Engineer: The starting design is a 71-residue minibinder: NRFFDFGGFSPPDPEEFSKDMDKLIKKLEDVKSLEEMLDKVRDILEDFGIDENSPYEDILLAVFGMWYALK

Its target is a transcription activator, effector binding protein: MPRVSNIELLRKREQPTISIRTRAKVEDLPMLIGEGYGRMADYLKELGELLSDVPYVAYHNMDMQDLDVEMGFPVSKILPEKGKIQSGSIPESNVVFCMHRGAYGEMASTYEEMADWIEKNGLTPAGTVYEYYYNGPEYPESELLTMIVMPLL

Co-folded model of the target and the binder:
Amino acid sequence: MPRVSNIELLRKREQPTISIRTRAKVEDLPMLIGEGYGRMADYLKELGELLSDVPYVAYHNMDMQDLDVEMGFPVSKILPEKGKIQSGSIPESNVVFCMHRGAYGEMASTYEEMADWIEKNGLTPAGTVYEYYYNGPEYPESELLTMIVMPLL
Amino acid sequence: NRFFDFGGFSPPDPEEFSKDMDKLIKKLEDVKSLEEMLDKVRDILEDFGIDENSPYEDILLAVFGMWYALK
């Protein structure tokens, strides 16, 4: 099974970030995410900050023709803004989360399990989804680790 | 990082790609199975040279999978 953890409820504390938040058509996401992370990685290097934090993408809506997408890095301290790079936070909330192992293109079944779990437990998702990418392309596709986090109301 | 390194890809006709994606999204509103949804997405992407050898495919399949599962 590509889901490699229990689906769990957790109170997640506020976490400072830098990010780029933009509106996008779904077909533009690979380019926008790649460019955005490149820009943010360069900025962190310029500041002398570690690039070892777990990068994330957040989807704040489900309109595939006008996605409200945020790509970002959690940071250990508040950093200054630069151009499109904003200083902000992932807000404190109750969340449902689990771990996915495998190709990103195979995550639909994990999302279906999470949605079913949320419904069966009488919970209400806030509408934002976070994906945290724990490793990168140096790993085989079958070993990619992604945490999926769904904040609740 | 496959998710974050997509240099060099550009669709052969970006306006046509966007039009076909808009049509696909509307068509997928009526699709009742995950397998059918993924197959339709793959078919359109292949028309624009995006297949299993392209890092773009995995990202797009991931977003469509999320959307389908959560809509």

How does the binder sit?

Analyst: Its third helix lies against the target's Val26, Pro30, Tyr59, Met62, Met64, Tyr104 and Tyr111. Its first helix meets the target's Glu27, and its N-terminal loop reaches Ile33, Tyr37 and Tyr133. These structures and all effects on binding are computed estimates, not measurements.

Engineer: The first round is D22Y/Y56K. Binder Asp22 hydrogen-bonds to target Gln65 near the like-charged Glu27, and binder Tyr56 rests on target Pro30. Does this improve binding, or is it a liability?

Analyst: It's predicted to be a major liability, with no reliable pose. Losing the hydrogen bond or the ring against proline could matter, but the replacements can't be separated.

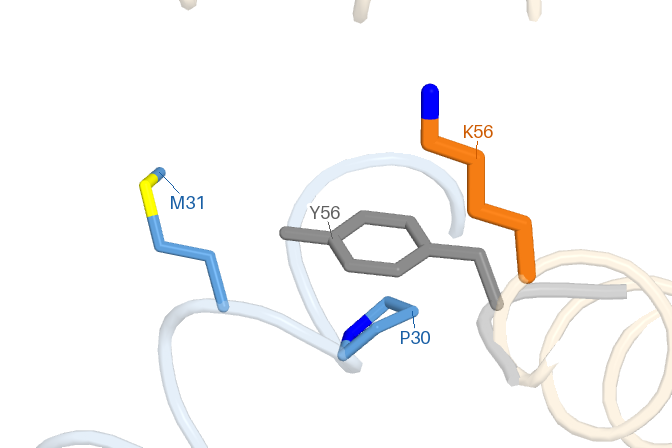
Y56K overlaid on the earlier pose near target Pro30 and Met31, with old side chains gray, new ones orange and target residues blue. In every panel, a dashed line is a polar contact in that particular model; only those that persist from model to model count as bonds in the text.

Engineer: Binder Ala62 touches target Tyr104. Would A62G be a stronger or weaker candidate?

Analyst: Stronger, the model suggests, and it becomes the baseline. Gly62 only grazes the target's Tyr104, Gly105 and Met107, but binder Asp58 gains contact with target Ala103, and binder Ile59 with Tyr104. Removing the methyl may let the helix settle closer.

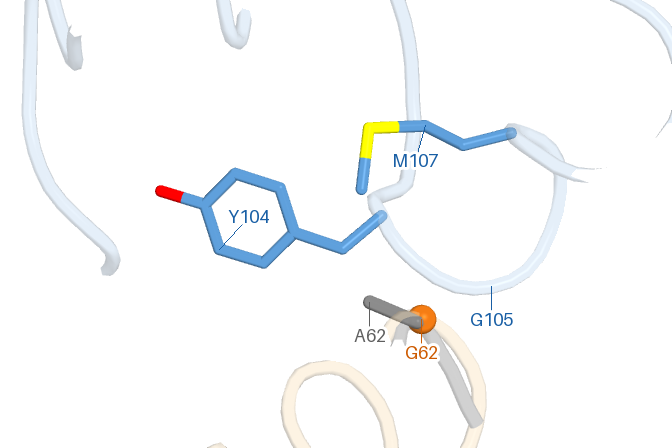
A62G beside target Tyr104, Gly105 and Met107.

Engineer: Binder Ala69 meets target Tyr111 and Glu112. With A69V, would you call the binder stronger or weaker?

Analyst: Neither; predicted binding is comparable, so alanine stays. Valine also reaches target Ala108, apparently fitting without adding much.

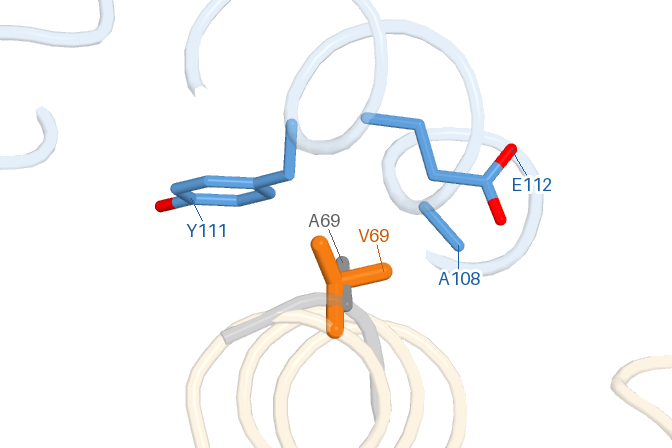
A69V among target Ala108, Tyr111 and Glu112.

Engineer: In M21K/G65W, binder Met21 lies against target Glu27, and binder Gly65 skims target Ala108. Improvement or liability?

Analyst: A severe predicted liability, leaving no dependable pose. Either the new charge or the large ring could be responsible.

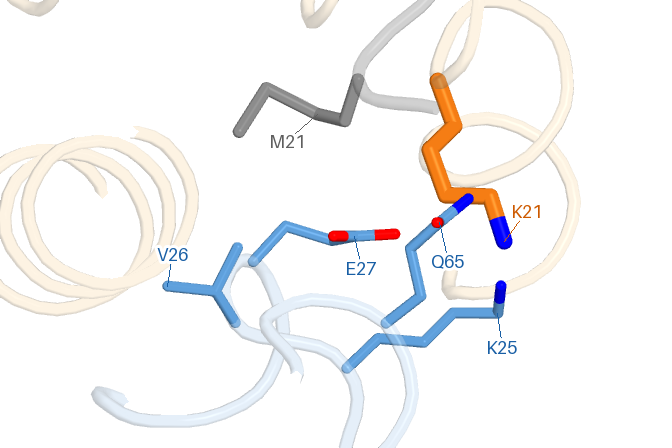
M21K overlaid on the earlier pose near target Lys25, Val26, Glu27 and Gln65.

Engineer: Binder Ile25 contacts target Met64, and binder Tyr68 brushes target Glu112. Is I25V/Y68L a stronger or weaker candidate?

Analyst: Weaker, by prediction, so it's dropped. Val25 touches the target's Met64 and Gln65, Leu68 has no lasting contact, and binder Asp22 loses its hydrogen bond to Gln65. Smaller side chains may support the helices less well, though neither is isolated.

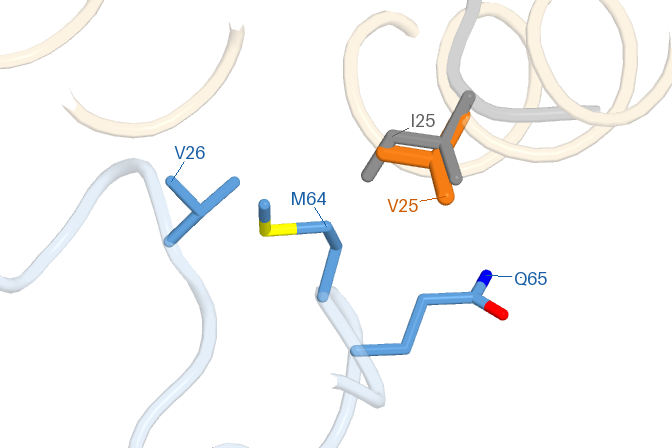
I25V beside target Val26, Met64 and Gln65.

Engineer: Binder Ile59 touches target Pro30 and Tyr104; binder Leu60 touches target Val26, Glu27 and Pro30. How would you call I59F/L60M?

Analyst: Stronger in the model, and it's the new baseline. Phe59 adds the target's Ile33 and Tyr133, while Met60 keeps leucine's partners. The ring plausibly fills a hydrophobic, aromatic hollow better, but the credit belongs to the pair.

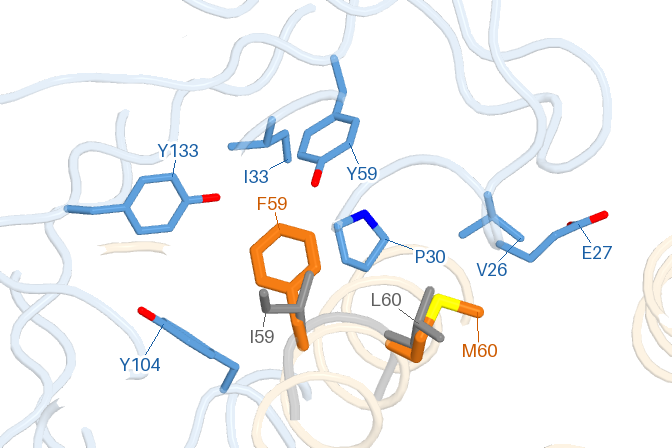
I59F/L60M among target Val26, Glu27, Pro30, Ile33, Tyr59, Tyr104 and Tyr133.

Engineer: Binder Met66 nestles among the target's Tyr59, Met62, Tyr111 and Val129. Does M66R help or hurt binding?

Analyst: Neither; it's predicted neutral and isn't kept. Arginine retains both tyrosines and hydrogen-bonds to the backbone of target Asn61. Its long stem probably stands in for methionine while its tip finds a polar partner.

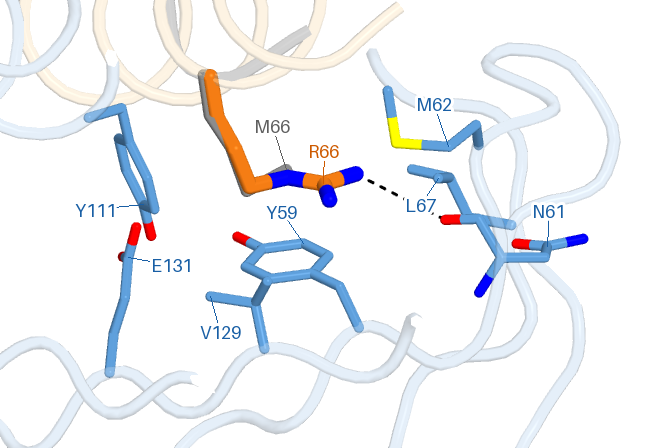
M66R near target Tyr59, Asn61, Met62, Tyr111, Val129 and Glu131.

Engineer: Binder Phe3 now rests on target Pro55. Would F3H be a stronger or weaker candidate?

Analyst: It seems equivalent in the model, so the baseline holds. Histidine only brushes the target's Gly136 and Glu138, suggesting the phenylalanine contact contributes little.

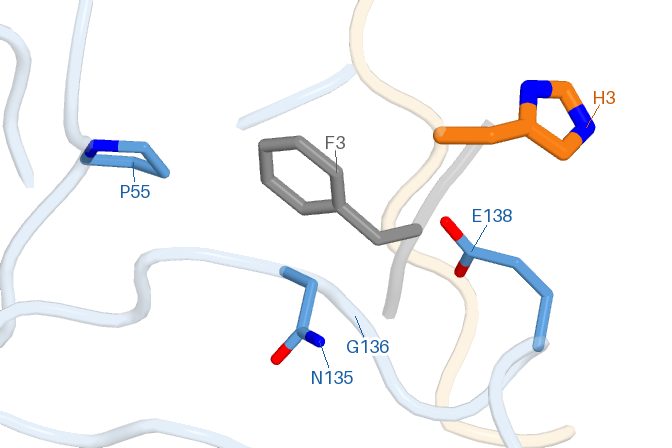
F3H near target Pro55, Asn135, Gly136 and Glu138.

Engineer: Binder Asp5 grazes target Pro137 and Glu138, and binder Met21 still meets target Glu27. Is the binder stronger or weaker with D5E/M21Q?

Analyst: Much weaker, as predicted. Glu5 makes a backbone hydrogen bond to Glu138 and Gln21 still touches Glu27, so the contacts don't explain it.

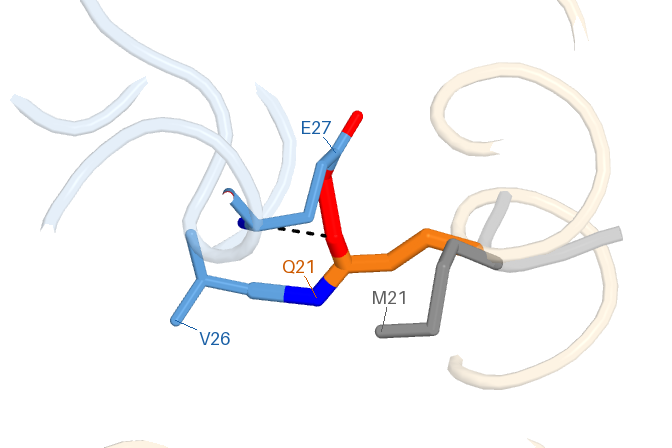
M21Q beside target Val26 and Glu27.

Engineer: A69V returns on the present baseline, where binder Ala69 still meets target Tyr111 and Glu112. Improvement or liability?

Analyst: Neutral in the prediction, and not adopted. Valine adds target Ala108, and the other contacts hold.

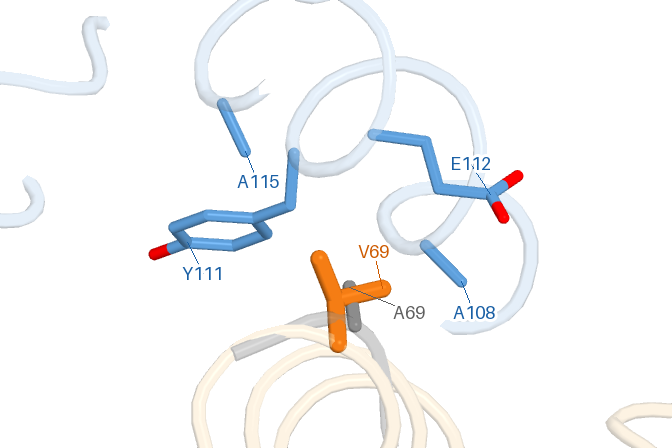
A69V among target Ala108, Tyr111, Glu112 and Ala115.

Engineer: F3P removes the binder's ring from target Pro55. A stronger or weaker candidate?

Analyst: Neither; it's modelled as equivalent. Proline makes no consistent contact, while binder Arg2 picks up target Gly38 and binder Phe6 picks up target Ile33. The loop seems able to adjust.

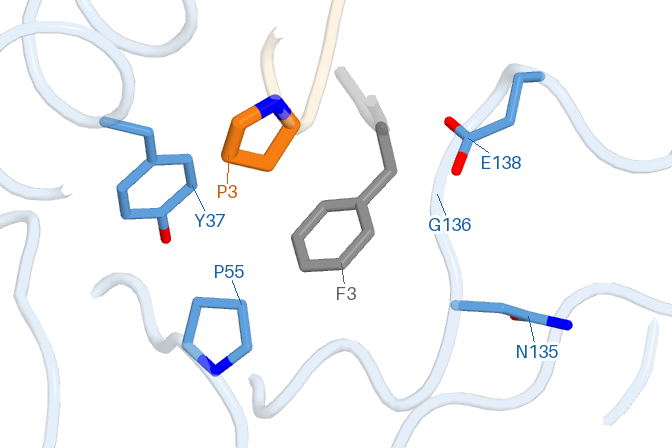
F3P near target Tyr37, Pro55, Asn135, Gly136 and Glu138.

Engineer: Binder Arg2 skims target Glu138, and binder Ala69 sits against target Tyr111 and Glu112. What's your call on R2N/A69V?

Analyst: Predicted binding is comparable to before. Asn2 also skims Glu138, and valine again reaches target Ala108. Arginine's charge apparently matters little here.

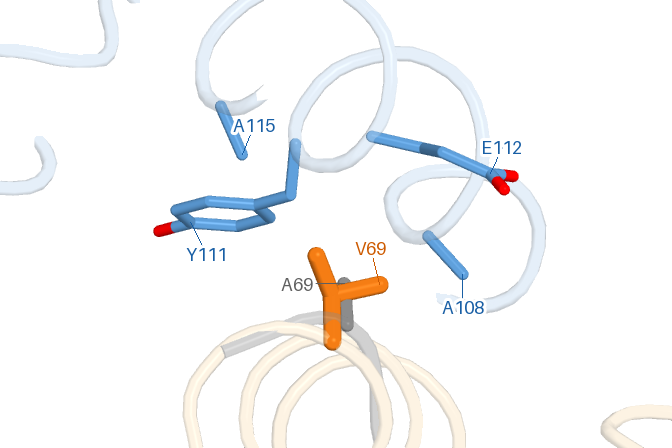
A69V beside target Ala108, Tyr111, Glu112 and Ala115.

Engineer: G7A/A69V pairs that same replacement with one at binder Gly7, which has no regular target partner. Does it improve binding or harm it?

Analyst: Neither, the model says. Ala7 stays clear of the target and Val69 adds target Ala108, so both sites seem to tolerate slightly more bulk.

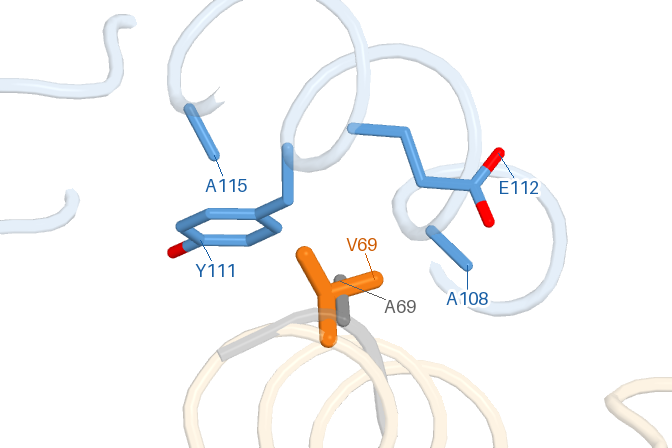
A69V facing target Ala108, Tyr111, Glu112 and Ala115.

Engineer: Leu38, on the binder's second helix, lightly contacts target Gly105. Would L38Y be stronger or weaker?

Analyst: It seems equivalent by prediction, so leucine stays. Tyrosine hydrogen-bonds to the Gly105 backbone, but binder Trp67 loses its bond to the backbone of target Met62, perhaps cancelling the gain.

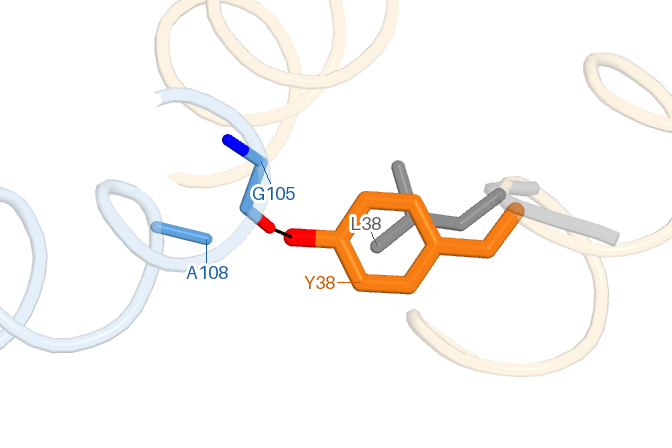
L38Y near target Gly105 and Ala108.

Engineer: Suppose G65W is made alone, where binder Gly65 skims target Ala108. Stronger or weaker?

Analyst: Far weaker, the model predicts. Tryptophan presses on the target's Gly105, Met107 and Ala108 and hydrogen-bonds to the Gly105 backbone, while binder Ala69 loses target Glu112. Despite the added contacts, the ring probably wedges into a gap too narrow for it.

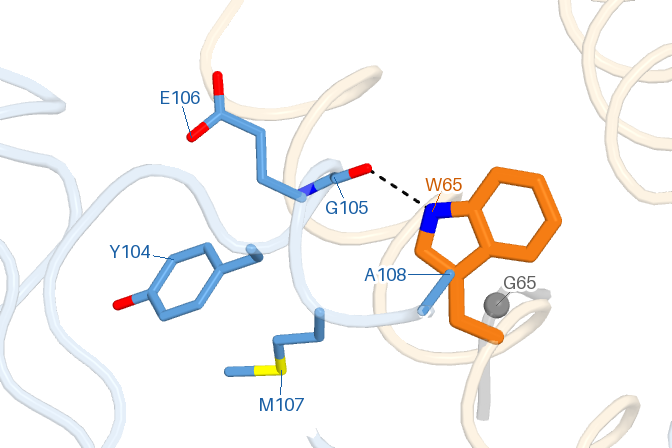
G65W against the target stretch from Tyr104 to Ala108.

Engineer: Binder Val63 contacts the target's Val26, Leu29, Tyr59 and Met64; binder Met66 contacts its Tyr59, Met62, Tyr111 and Val129. Is V63A/M66R an improvement or a liability?

Analyst: It's predicted neutral and isn't carried forward. Ala63 only grazes Val26 and Met64, and binder Phe59 loses target Tyr104 and Tyr133. Arg66 forms a salt bridge with target Glu131, which may offset the lost packing.

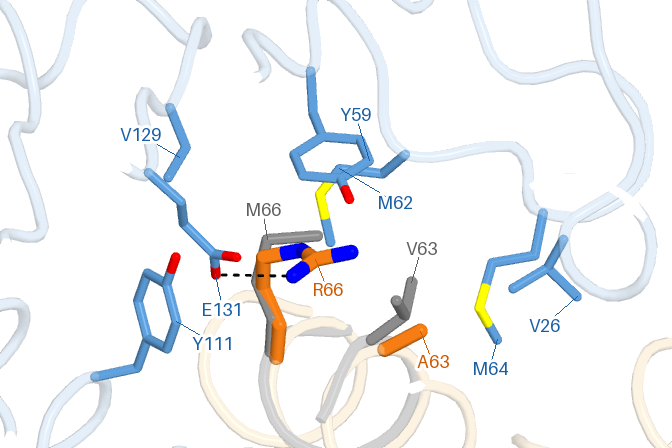
V63A/M66R among target Val26, Tyr59, Met62, Met64, Tyr111, Val129 and Glu131.

Engineer: Now M21Q alone, replacing the binder methionine against target Glu27. A stronger or weaker candidate?

Analyst: Much weaker in the model, enough to account for the D5E/M21Q result. Glutamine touches the target's Lys25 and Glu27, but binder Asp22 packs less against target Gln65, and binder Trp67 loses its hydrogen bond to target Met62. Methionine may provide hydrophobic support between the binder's helices that neither glutamine nor lysine supplies.

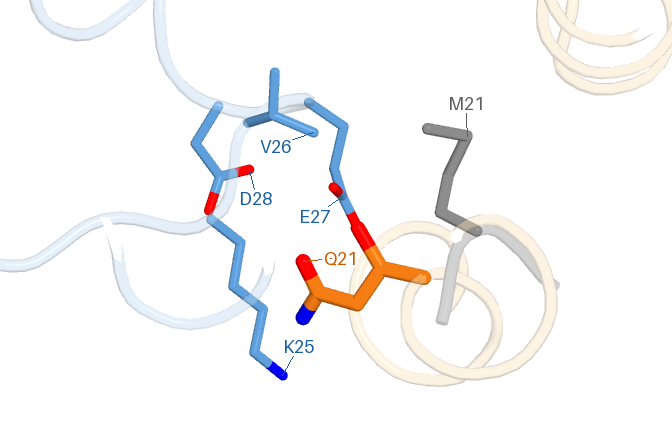
M21Q beside target Lys25, Val26, Glu27 and Asp28.

Engineer: Binder Arg2 brushes target Glu138. Binder Phe4 contacts the target's Ile33, Tyr37, Tyr133, Gly136 and Pro137, with a backbone hydrogen bond to Glu138. How would you call R2V/F4M?

Analyst: Comparable in predicted binding, so the baseline stands. Val2 still brushes Glu138. Met4 gives up Gly136 and the hydrogen bond but adds target Tyr104, so a flexible hydrophobic chain can evidently cover this patch.

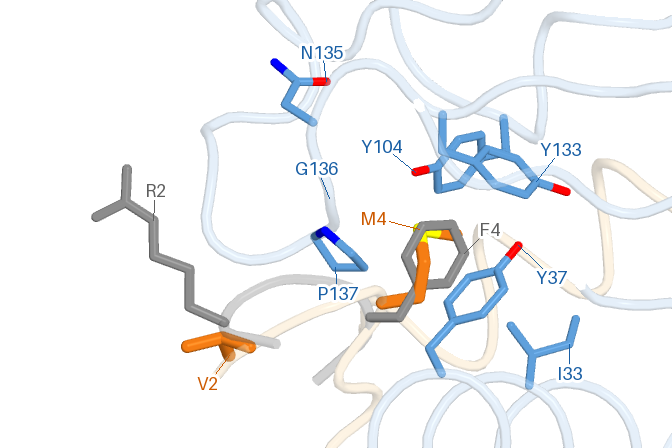
R2V/F4M near target Ile33, Tyr37, Tyr104, Tyr133 and Pro137.

Engineer: Which design is best overall?

Analyst: The one carrying I59F/L60M/A62G, with a confidently modelled interface and better predicted binding than the start: NRFFDFGGFSPPDPEEFSKDMDKLIKKLEDVKSLEEMLDKVRDILEDFGIDENSPYEDFMLGVFGMWYALK

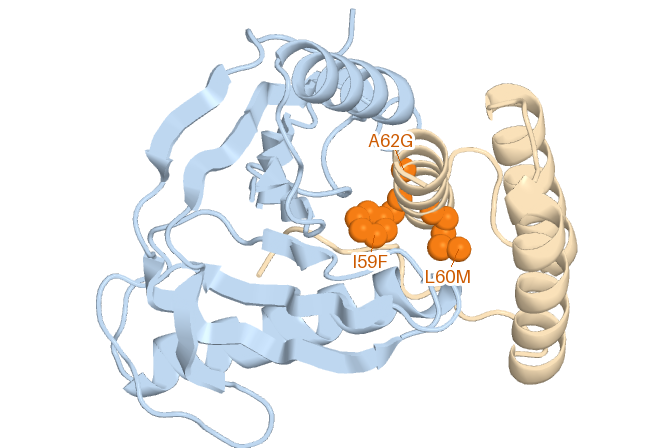
The final complex, with the target pale blue, the binder pale orange and side chains that differ from the start as orange spheres.

Engineer: What does this target want from a binder?

Analyst: The predictions favor a largely hydrophobic third helix. The binder's Phe59 and Met60 cover the target's Pro30 region, its Val63, Phe64 and Trp67 gather around target Met64, and its Leu70 meets target Tyr111. Glycine suits binder positions 62 and 65, facing the target's stretch from Tyr104 to Ala108.

Elsewhere on the binder, the predictions favor methionine at 21 and a sizeable hydrophobic residue at 4. Position 66 accepts methionine or arginine, 69 accepts alanine or valine, and 2, 3 and 7 tolerate the changes tried. They argue against a polar residue at 21, a bulky ring at 65, and the pairs D22Y/Y56K and I25V/Y68L. Extra contacts alone don't reliably improve predicted binding.